The target was 7-cyano-7-deazaguanine synthase, an enzyme of the pathway that makes the modified tRNA nucleoside queuosine. Its sequence was: MKTIVICSGGLDSVSLAHKVAAEQELSGLLSFDYGQRHRKELDFAAACARRLGVPHQIIDIREIGRRLTGSALTDEVDVPDGHYAEETMKATVVPNRNAIMLAIAFGVAAARKADAVATAVHGGDHFIYPDCRPGFIDAFQAMQDHALDGYADVALYAPFVNVSKADIVADGARHDTPFAETWSCYKGGARHCGRCGTCVERREAFHLAGVPDPTEYDDPDFWVAATGSFVAEEVK

The site combined helical surfaces with several loops and the C-terminal tail, presenting aromatic, aliphatic and charged side chains alongside exposed backbone. The binder was a three-helix miniprotein of 84 residues, which began as: GRLTREEQERLIERLDRLIEKFEPYAENVPFRFRVDEARALREFLEKLDIDDPLHYRLYKSDVEFIKKAIEYMEELVEARRREQ

This is the structural model for those sequences.
Amino acid sequence: MKTIVICSGGLDSVSLAHKVAAEQELSGLLSFDYGQRHRKELDFAAACARRLGVPHQIIDIREIGRRLTGSALTDEVDVPDGHYAEETMKATVVPNRNAIMLAIAFGVAAARKADAVATAVHGGDHFIYPDCRPGFIDAFQAMQDHALDGYADVALYAPFVNVSKADIVADGARHDTPFAETWSCYKGGARHCGRCGTCVERREAFHLAGVPDPTEYDDPDFWVAATGSFVAEEVK
Amino acid sequence: GRLTREEQERLIERLDRLIEKFEPYAENVPFRFRVDEARALREFLEKLDIDDPLHYRLYKSDVEFIKKAIEYMEELVEARRREQ
């Protein structure tokens, strides 16, 4: 099955790219530039494509992004620890963005005669966002079957939609995913901050999966306090 | 199988217990997301009309995810309890 992977350069999407490369025919990586505040993720996606020896296409949707949220996506906004990080994310959330990117990706897949589009969405921390839910994935596939009838047969491949972040790390380890060459931090510094929600979830996921975490953090131990004391019990 | 009203109510009760366990830690972003996610799951189940077969069929995959998500969060709580 020839599969295009939507790759943001983050842990989940890079792990998905390595999964597809090992188990299917990886046709290429597809990334979107919607004017995200920290564009370094696209560099990590490009590096992933070079490592896997596949084409990388960046789709410029910045004009669309501006129409959906105005110019706020390009403004410098501090991403504080805890409470403020959530409020900042809500202020920059673009409803329906996943659906828009998937529709474009299916158009690319049809044009390139690919058999599937792969997305790294998972429903764990994402159920609050309707376009990351399993029911949305099913409905989107059904819509595309109608839209492409007689032109293409493209599957939506979402292998992580029902699994935990720890399961994604375990799968990535089985496929020799270079975790150090992925980026999750919301704060966008030189290293992962270790204190934002995605950094804590990332660190926790490696621990729960029993996989050594190669990530360099500014605060590598903050996650212990943030996740409670159950981590200490696993040392026994 | 189809979700019964008793099963729907039991899933909601399990989510209420999870929210209670995570709420004291909600000032930390990862626990804030767990609380917010658990509340989103609970609200979804409350609004789910299991007596309407079309409504249930449209969201069956989300219900199956909710069952797995509750199990995962309960495992996290159990791991924490063993530390005490």

At each step, mutations were made in the running best, initially this starting design, and the variant was compared with it. All structures and changes in binding described here were predicted by a computational model, and none was observed experimentally.

The first step, V29L/F65Q, enlarged an aliphatic side chain in binder helix 2 and replaced an aromatic ring in helix 3 with an amide. The starting design could not be placed reliably on the target, so neither original residue had assignable contacts. For this variant, the predicted association was disfavored relative to the running best. Its placement was also uncertain, leaving the result without a structural explanation.

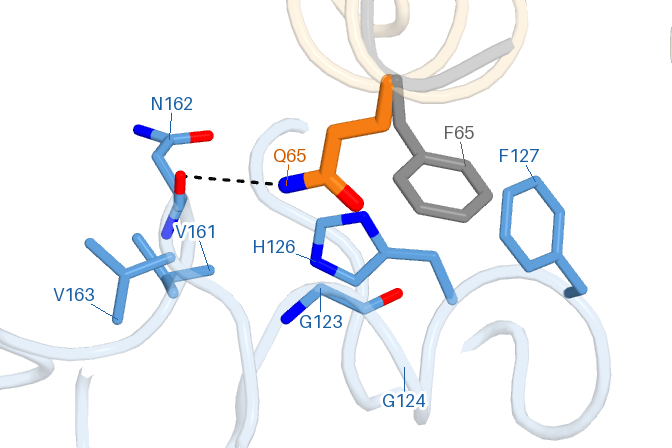
F65Q, with the old binder laid onto the new pose, the old side chain gray, the new one orange and target residues, including G124, F127 and N162, blue. Only one of the repeated predictions is pictured each time, with dashes for its possible hydrogen bonds; the text counts only contacts that most of the models share.

D62N/E83D neutralized one acidic residue of helix 3 and shortened another, both without known partners. The modelled complex bound less tightly than the running best. No dependable arrangement emerged to show which mutation mattered.

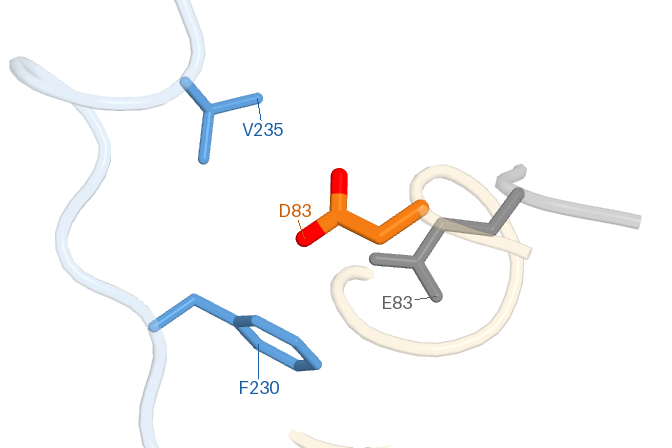
E83D near target F230 and V235, with the old binder laid onto the new pose.

F31S/F44M exchanged two phenylalanines of helix 2 for a small polar residue and a flexible hydrophobic one. The model expected binding to hold. The binder's position remained unresolved, so the tie said little about either ring, and the starting design was retained.

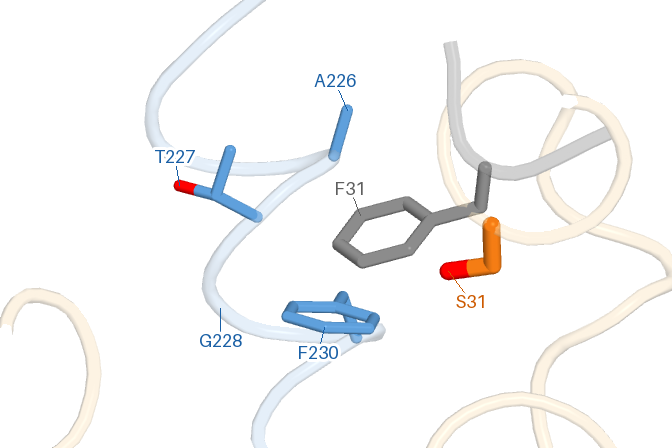
F31S with target A226, T227, G228 and F230.

A40V/F65R added a branched side chain to helix 2 and a positive charge to helix 3. The computed association was less favorable than that of the running best. Again, there were no trustworthy contacts from which to infer a cause.

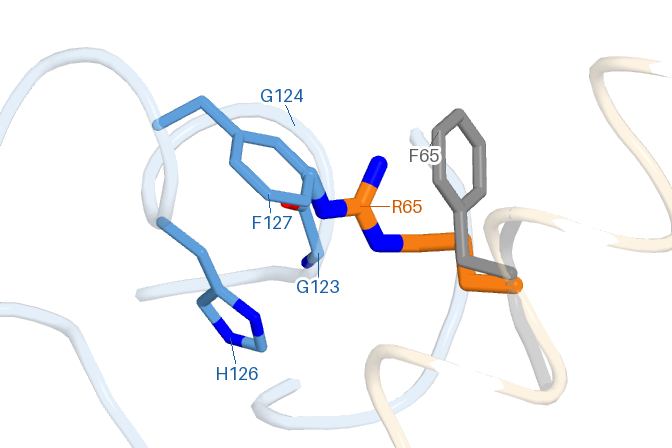
F65R beside target G123, G124, H126 and F127, with the old binder superposed on the new pose.

F33M/L41M placed two methionines in helix 2, at positions whose contacts were likewise undefined. The complex was predicted to bind far more tightly, and this variant became the running best. The binder now took up a well-defined position, its M33 resting against target Y84 and E201 and its M41 against target F127. Methionine is hydrophobic but unbranched and flexible, and may have fitted around these target rings better than phenylalanine or leucine. Neither mutation was tested alone, so the gain belonged to the pair.

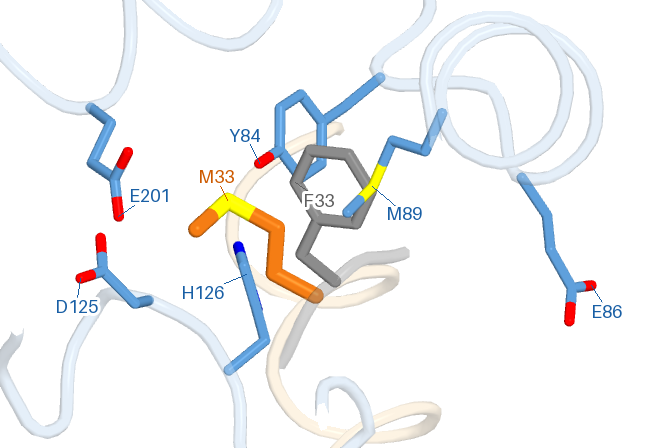
F33M among target Y84, E86, M89, D125, H126 and E201.

K21I removed a helix 1 lysine that formed a salt bridge with target E234. The model expected binding to rise, and the mutation was carried forward. The isoleucine lay against F230 and V235 in the target's tail. Binder R17 also gained a salt bridge to target E233 and hydrogen bonds to the backbone of target E234 and V235, while binder N28 lost its hydrogen bond to target S229. Covering the tail's hydrophobic side chains, together with the new polar contacts, probably outweighed the original ion pair.

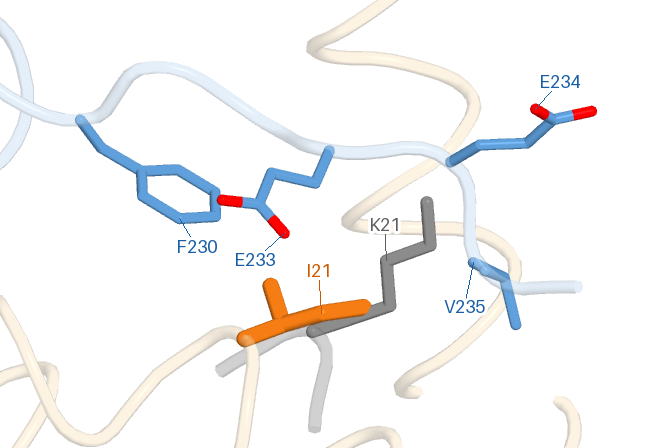
K21I with target F230, E233, E234 and V235.

Y25S shortened a helix 1 residue that touched target S229 and F230 and hydrogen-bonded to the backbone of target V231. Association was predicted to be disfavored relative to the running best. Serine made no persistent target contact, binder R17 lost its hydrogen bonds to the tail, and binder V29 parted from target V200. A hydroxyl was apparently of little use without the reach and surface of the ring.

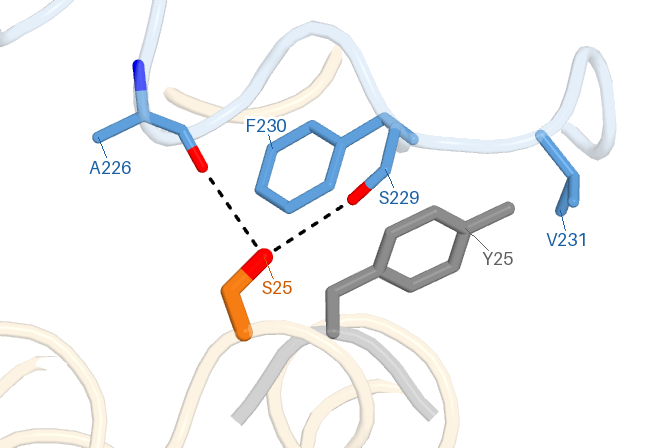
Y25S with target A226, S229, F230 and V231.

R80N/R81I replaced two arginines at the end of helix 3. Binder R80 had hydrogen-bonded to the backbone of target G228 and F230 and leaned on F230 and A232, while binder R81 lay along target A232, E233 and E234. The modelled complex bound less tightly than the running best. The asparagine touched only target V231, the isoleucine found no stable partner, and binder R17 lost its salt bridge and hydrogen bonds to the tail. The shorter side chains seemed less able to hold this segment.

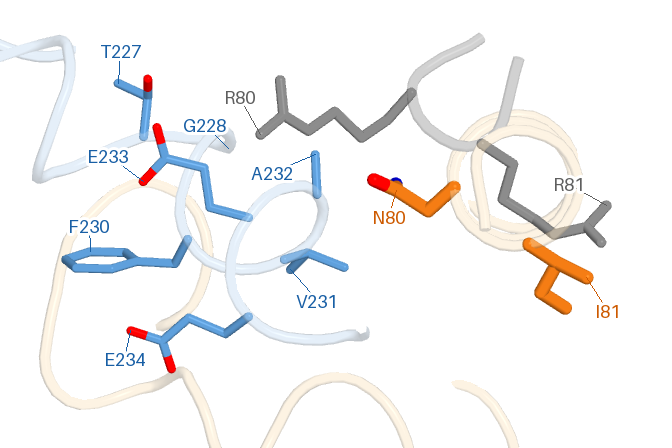
R80N/R81I with target T227, G228 and F230 through E234.

R81K/Q84M kept the positive charge at binder position 81 and replaced the terminal glutamine, which contacted target V231 and hydrogen-bonded to the backbone of target F230 and A232. The model expected binding to fall. Neither new residue engaged the target consistently, and the same bonds from binder R17 disappeared. Charge and length alone may have been poor substitutes for the guanidinium and amide groups, although the two effects could not be separated.

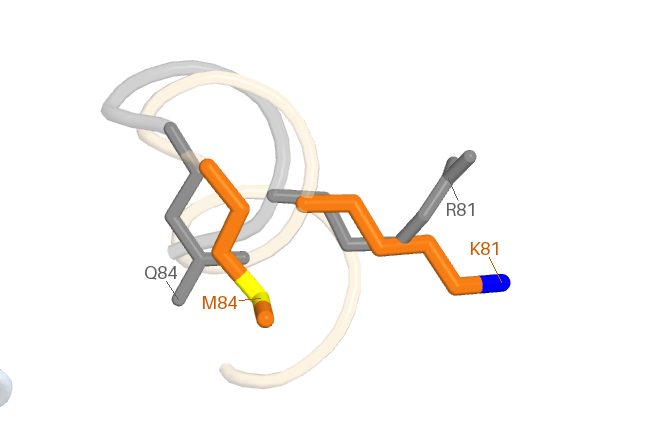
R81K/Q84M, with the old binder laid onto the new pose and no target residue near enough to draw.

V29L was next made alone, at a helix 2 valine that sat against target G82, Y84 and V200. The predicted association was less favorable than for the running best. Leucine kept target Y84 but exchanged the other partners for H83 and G197, and binder R17 again lost its bonds to the tail. The extra carbon may have nudged the binder out of a close fit.

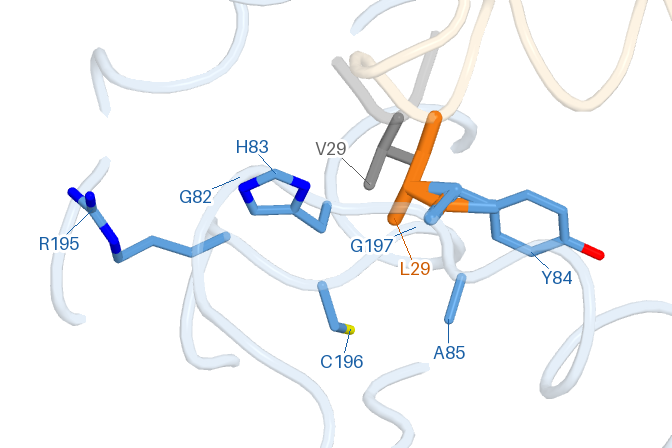
V29L with target G82 through A85 and R195 through G197.

I21R put a positive charge where the helix 1 isoleucine met target F230 and V235. The complex was computed to bind less tightly than the running best. Arginine formed a salt bridge with target E234 and binder M33 gained contact with target M89, but the salt bridge and hydrogen bonds from binder R17 were lost. Lysine and arginine had thus both paired with target E234 and both ranked below isoleucine, suggesting that hydrophobic packing served this position better.

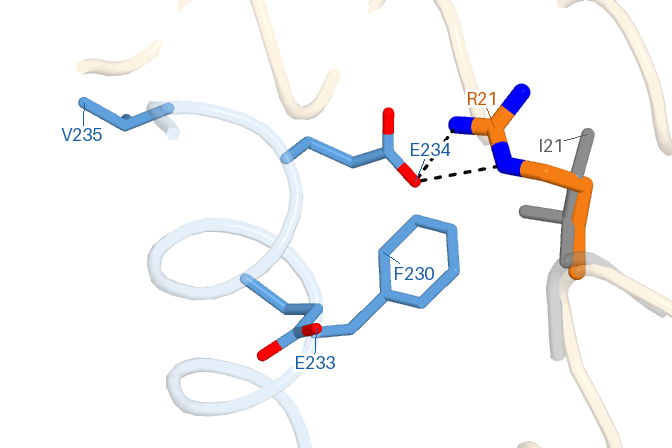
I21R with target F230, E233, E234 and V235.

M33Y/F44K altered two helix 2 residues, the methionine contacting target Y84, G197 and E201 and the phenylalanine contacting target F127. The model expected binding to fall sharply, and it could no longer place the binder with confidence. A rigid ring may have fitted poorly at binder position 33, consistent with the earlier phenylalanine there, or lysine may have been costly beside the hydrophobic target F127.

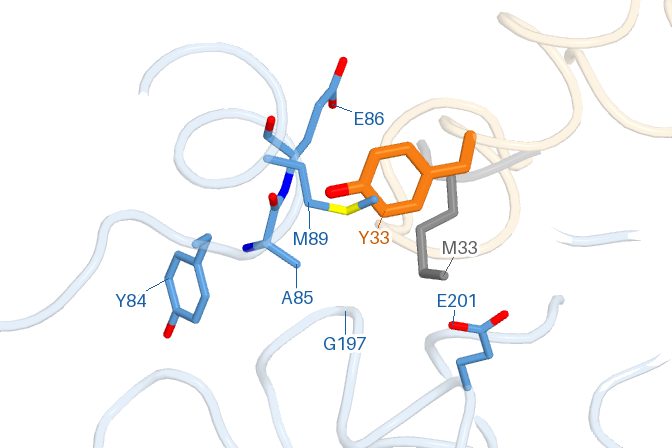
M33Y among target Y84, A85, E86, M89, G197 and E201.

P30L/R80Y replaced a helix 2 proline that touched target V200 and T227, together with the helix 3 arginine bonded to the backbone of target G228 and F230. The predicted association was favored over the running best, and both mutations were kept. Leucine settled against target V200 and W223, while tyrosine hydrogen-bonded to target E204 and contacted T227 and F230. Binder N28 and V29 also reached target F222, and binder Y25 packed against target V231. Broader hydrophobic contact plausibly compensated for binder R17 losing its hydrogen bonds to the tail and binder F31 leaving target T227, though each mutation's share was unknown.

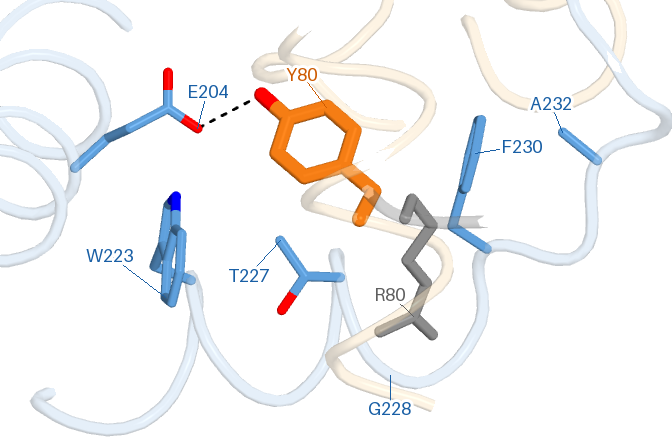
R80Y with target E204, W223, T227, G228, F230 and A232.

L76I moved the branch point of a helix 3 side chain that only grazed target L208. The modelled complex bound less tightly than the new running best. Isoleucine met target L208 more fully, and binder M33 and Y80 gained target E201 and W223, respectively. However, binder I21, Y25 and L30 lost their respective packing against target V235, V231 and W223. The local gain appeared to come at the expense of the fit elsewhere.

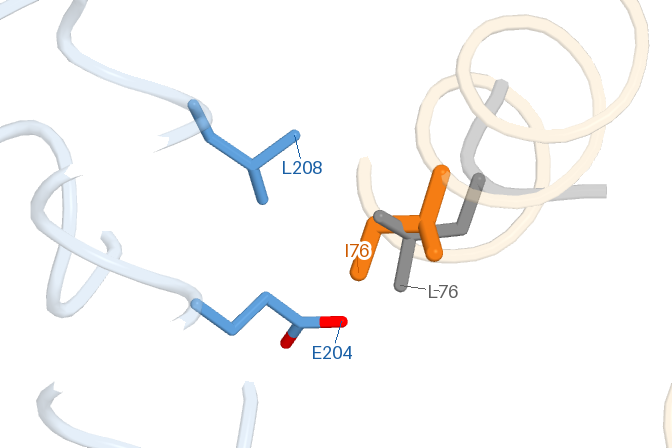
L76I with target E204 and L208.

F65N substituted a small amide for a helix 3 ring that covered target G123, G124, F127, P134 and N162. The model expected binding to hold, and the running best was unchanged. Asparagine stayed against target P134 and hydrogen-bonded to target N162 and the backbone of G124 and V161. Binder E37, S61 and A69 added contacts with target I128, G135 and G124, respectively. These interactions seemingly balanced the loss of the ring.

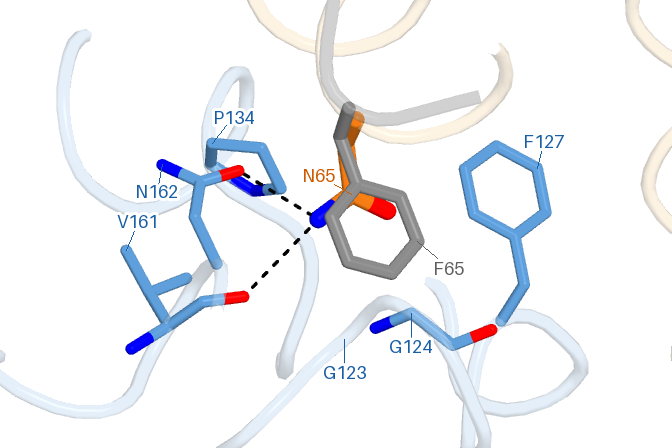
F65N with target G123, G124, F127, P134, V161 and N162.

The best design overall carried K21I/P30L/F33M/L41M/R80Y, had a confidently modelled interface and was predicted to bind far better than the start. Its sequence was: GRLTREEQERLIERLDRLIEIFEPYAENVLFRMRVDEARAMREFLEKLDIDDPLHYRLYKSDVEFIKKAIEYMEELVEAYRREQ

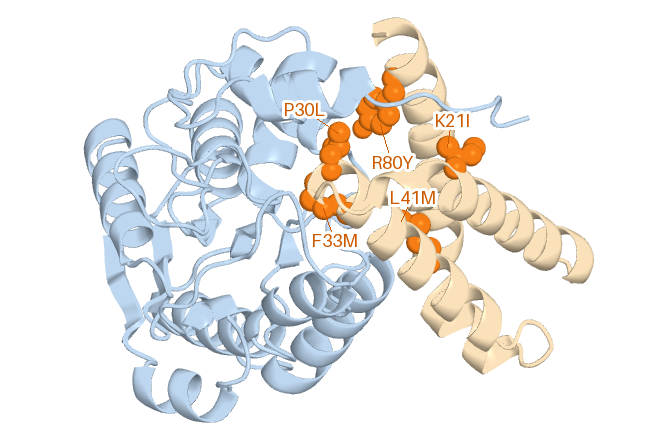
The final complex, with the target pale blue, the binder pale orange and side chains that differ from the start as orange spheres.

Taken together, the predictions favored a binder that covered three hydrophobic regions of the target and added polar contacts around them. Along the target's tail, near F230 and V235, they favored isoleucine at binder position 21, tyrosine at 25, and long hydrogen-bonding side chains such as arginine and glutamine at 81 and 84. Around target Y84, V200 and W223, the preferred binder had a compact valine at 29, leucine at 30 and a flexible methionine at 33, with its R34 and Y80 engaging the nearby target E204. Target F127 was enclosed by binder A40, M41, F44, F65 and I66, with binder E37 bonding to the loop's backbone, although position 65 accepted asparagine about equally well.

The predictions disfavored a positive charge at binder position 21, truncation to serine at 25, enlargement to leucine at 29 and the beta-branched isoleucine at 76. They also disfavored shortening 80 and 81 together and, most strongly, combining tyrosine at 33 with lysine at 44. The preferences at 30, 33, 41, 44, 80, 81 and 84 rested on paired mutations and were correspondingly less certain.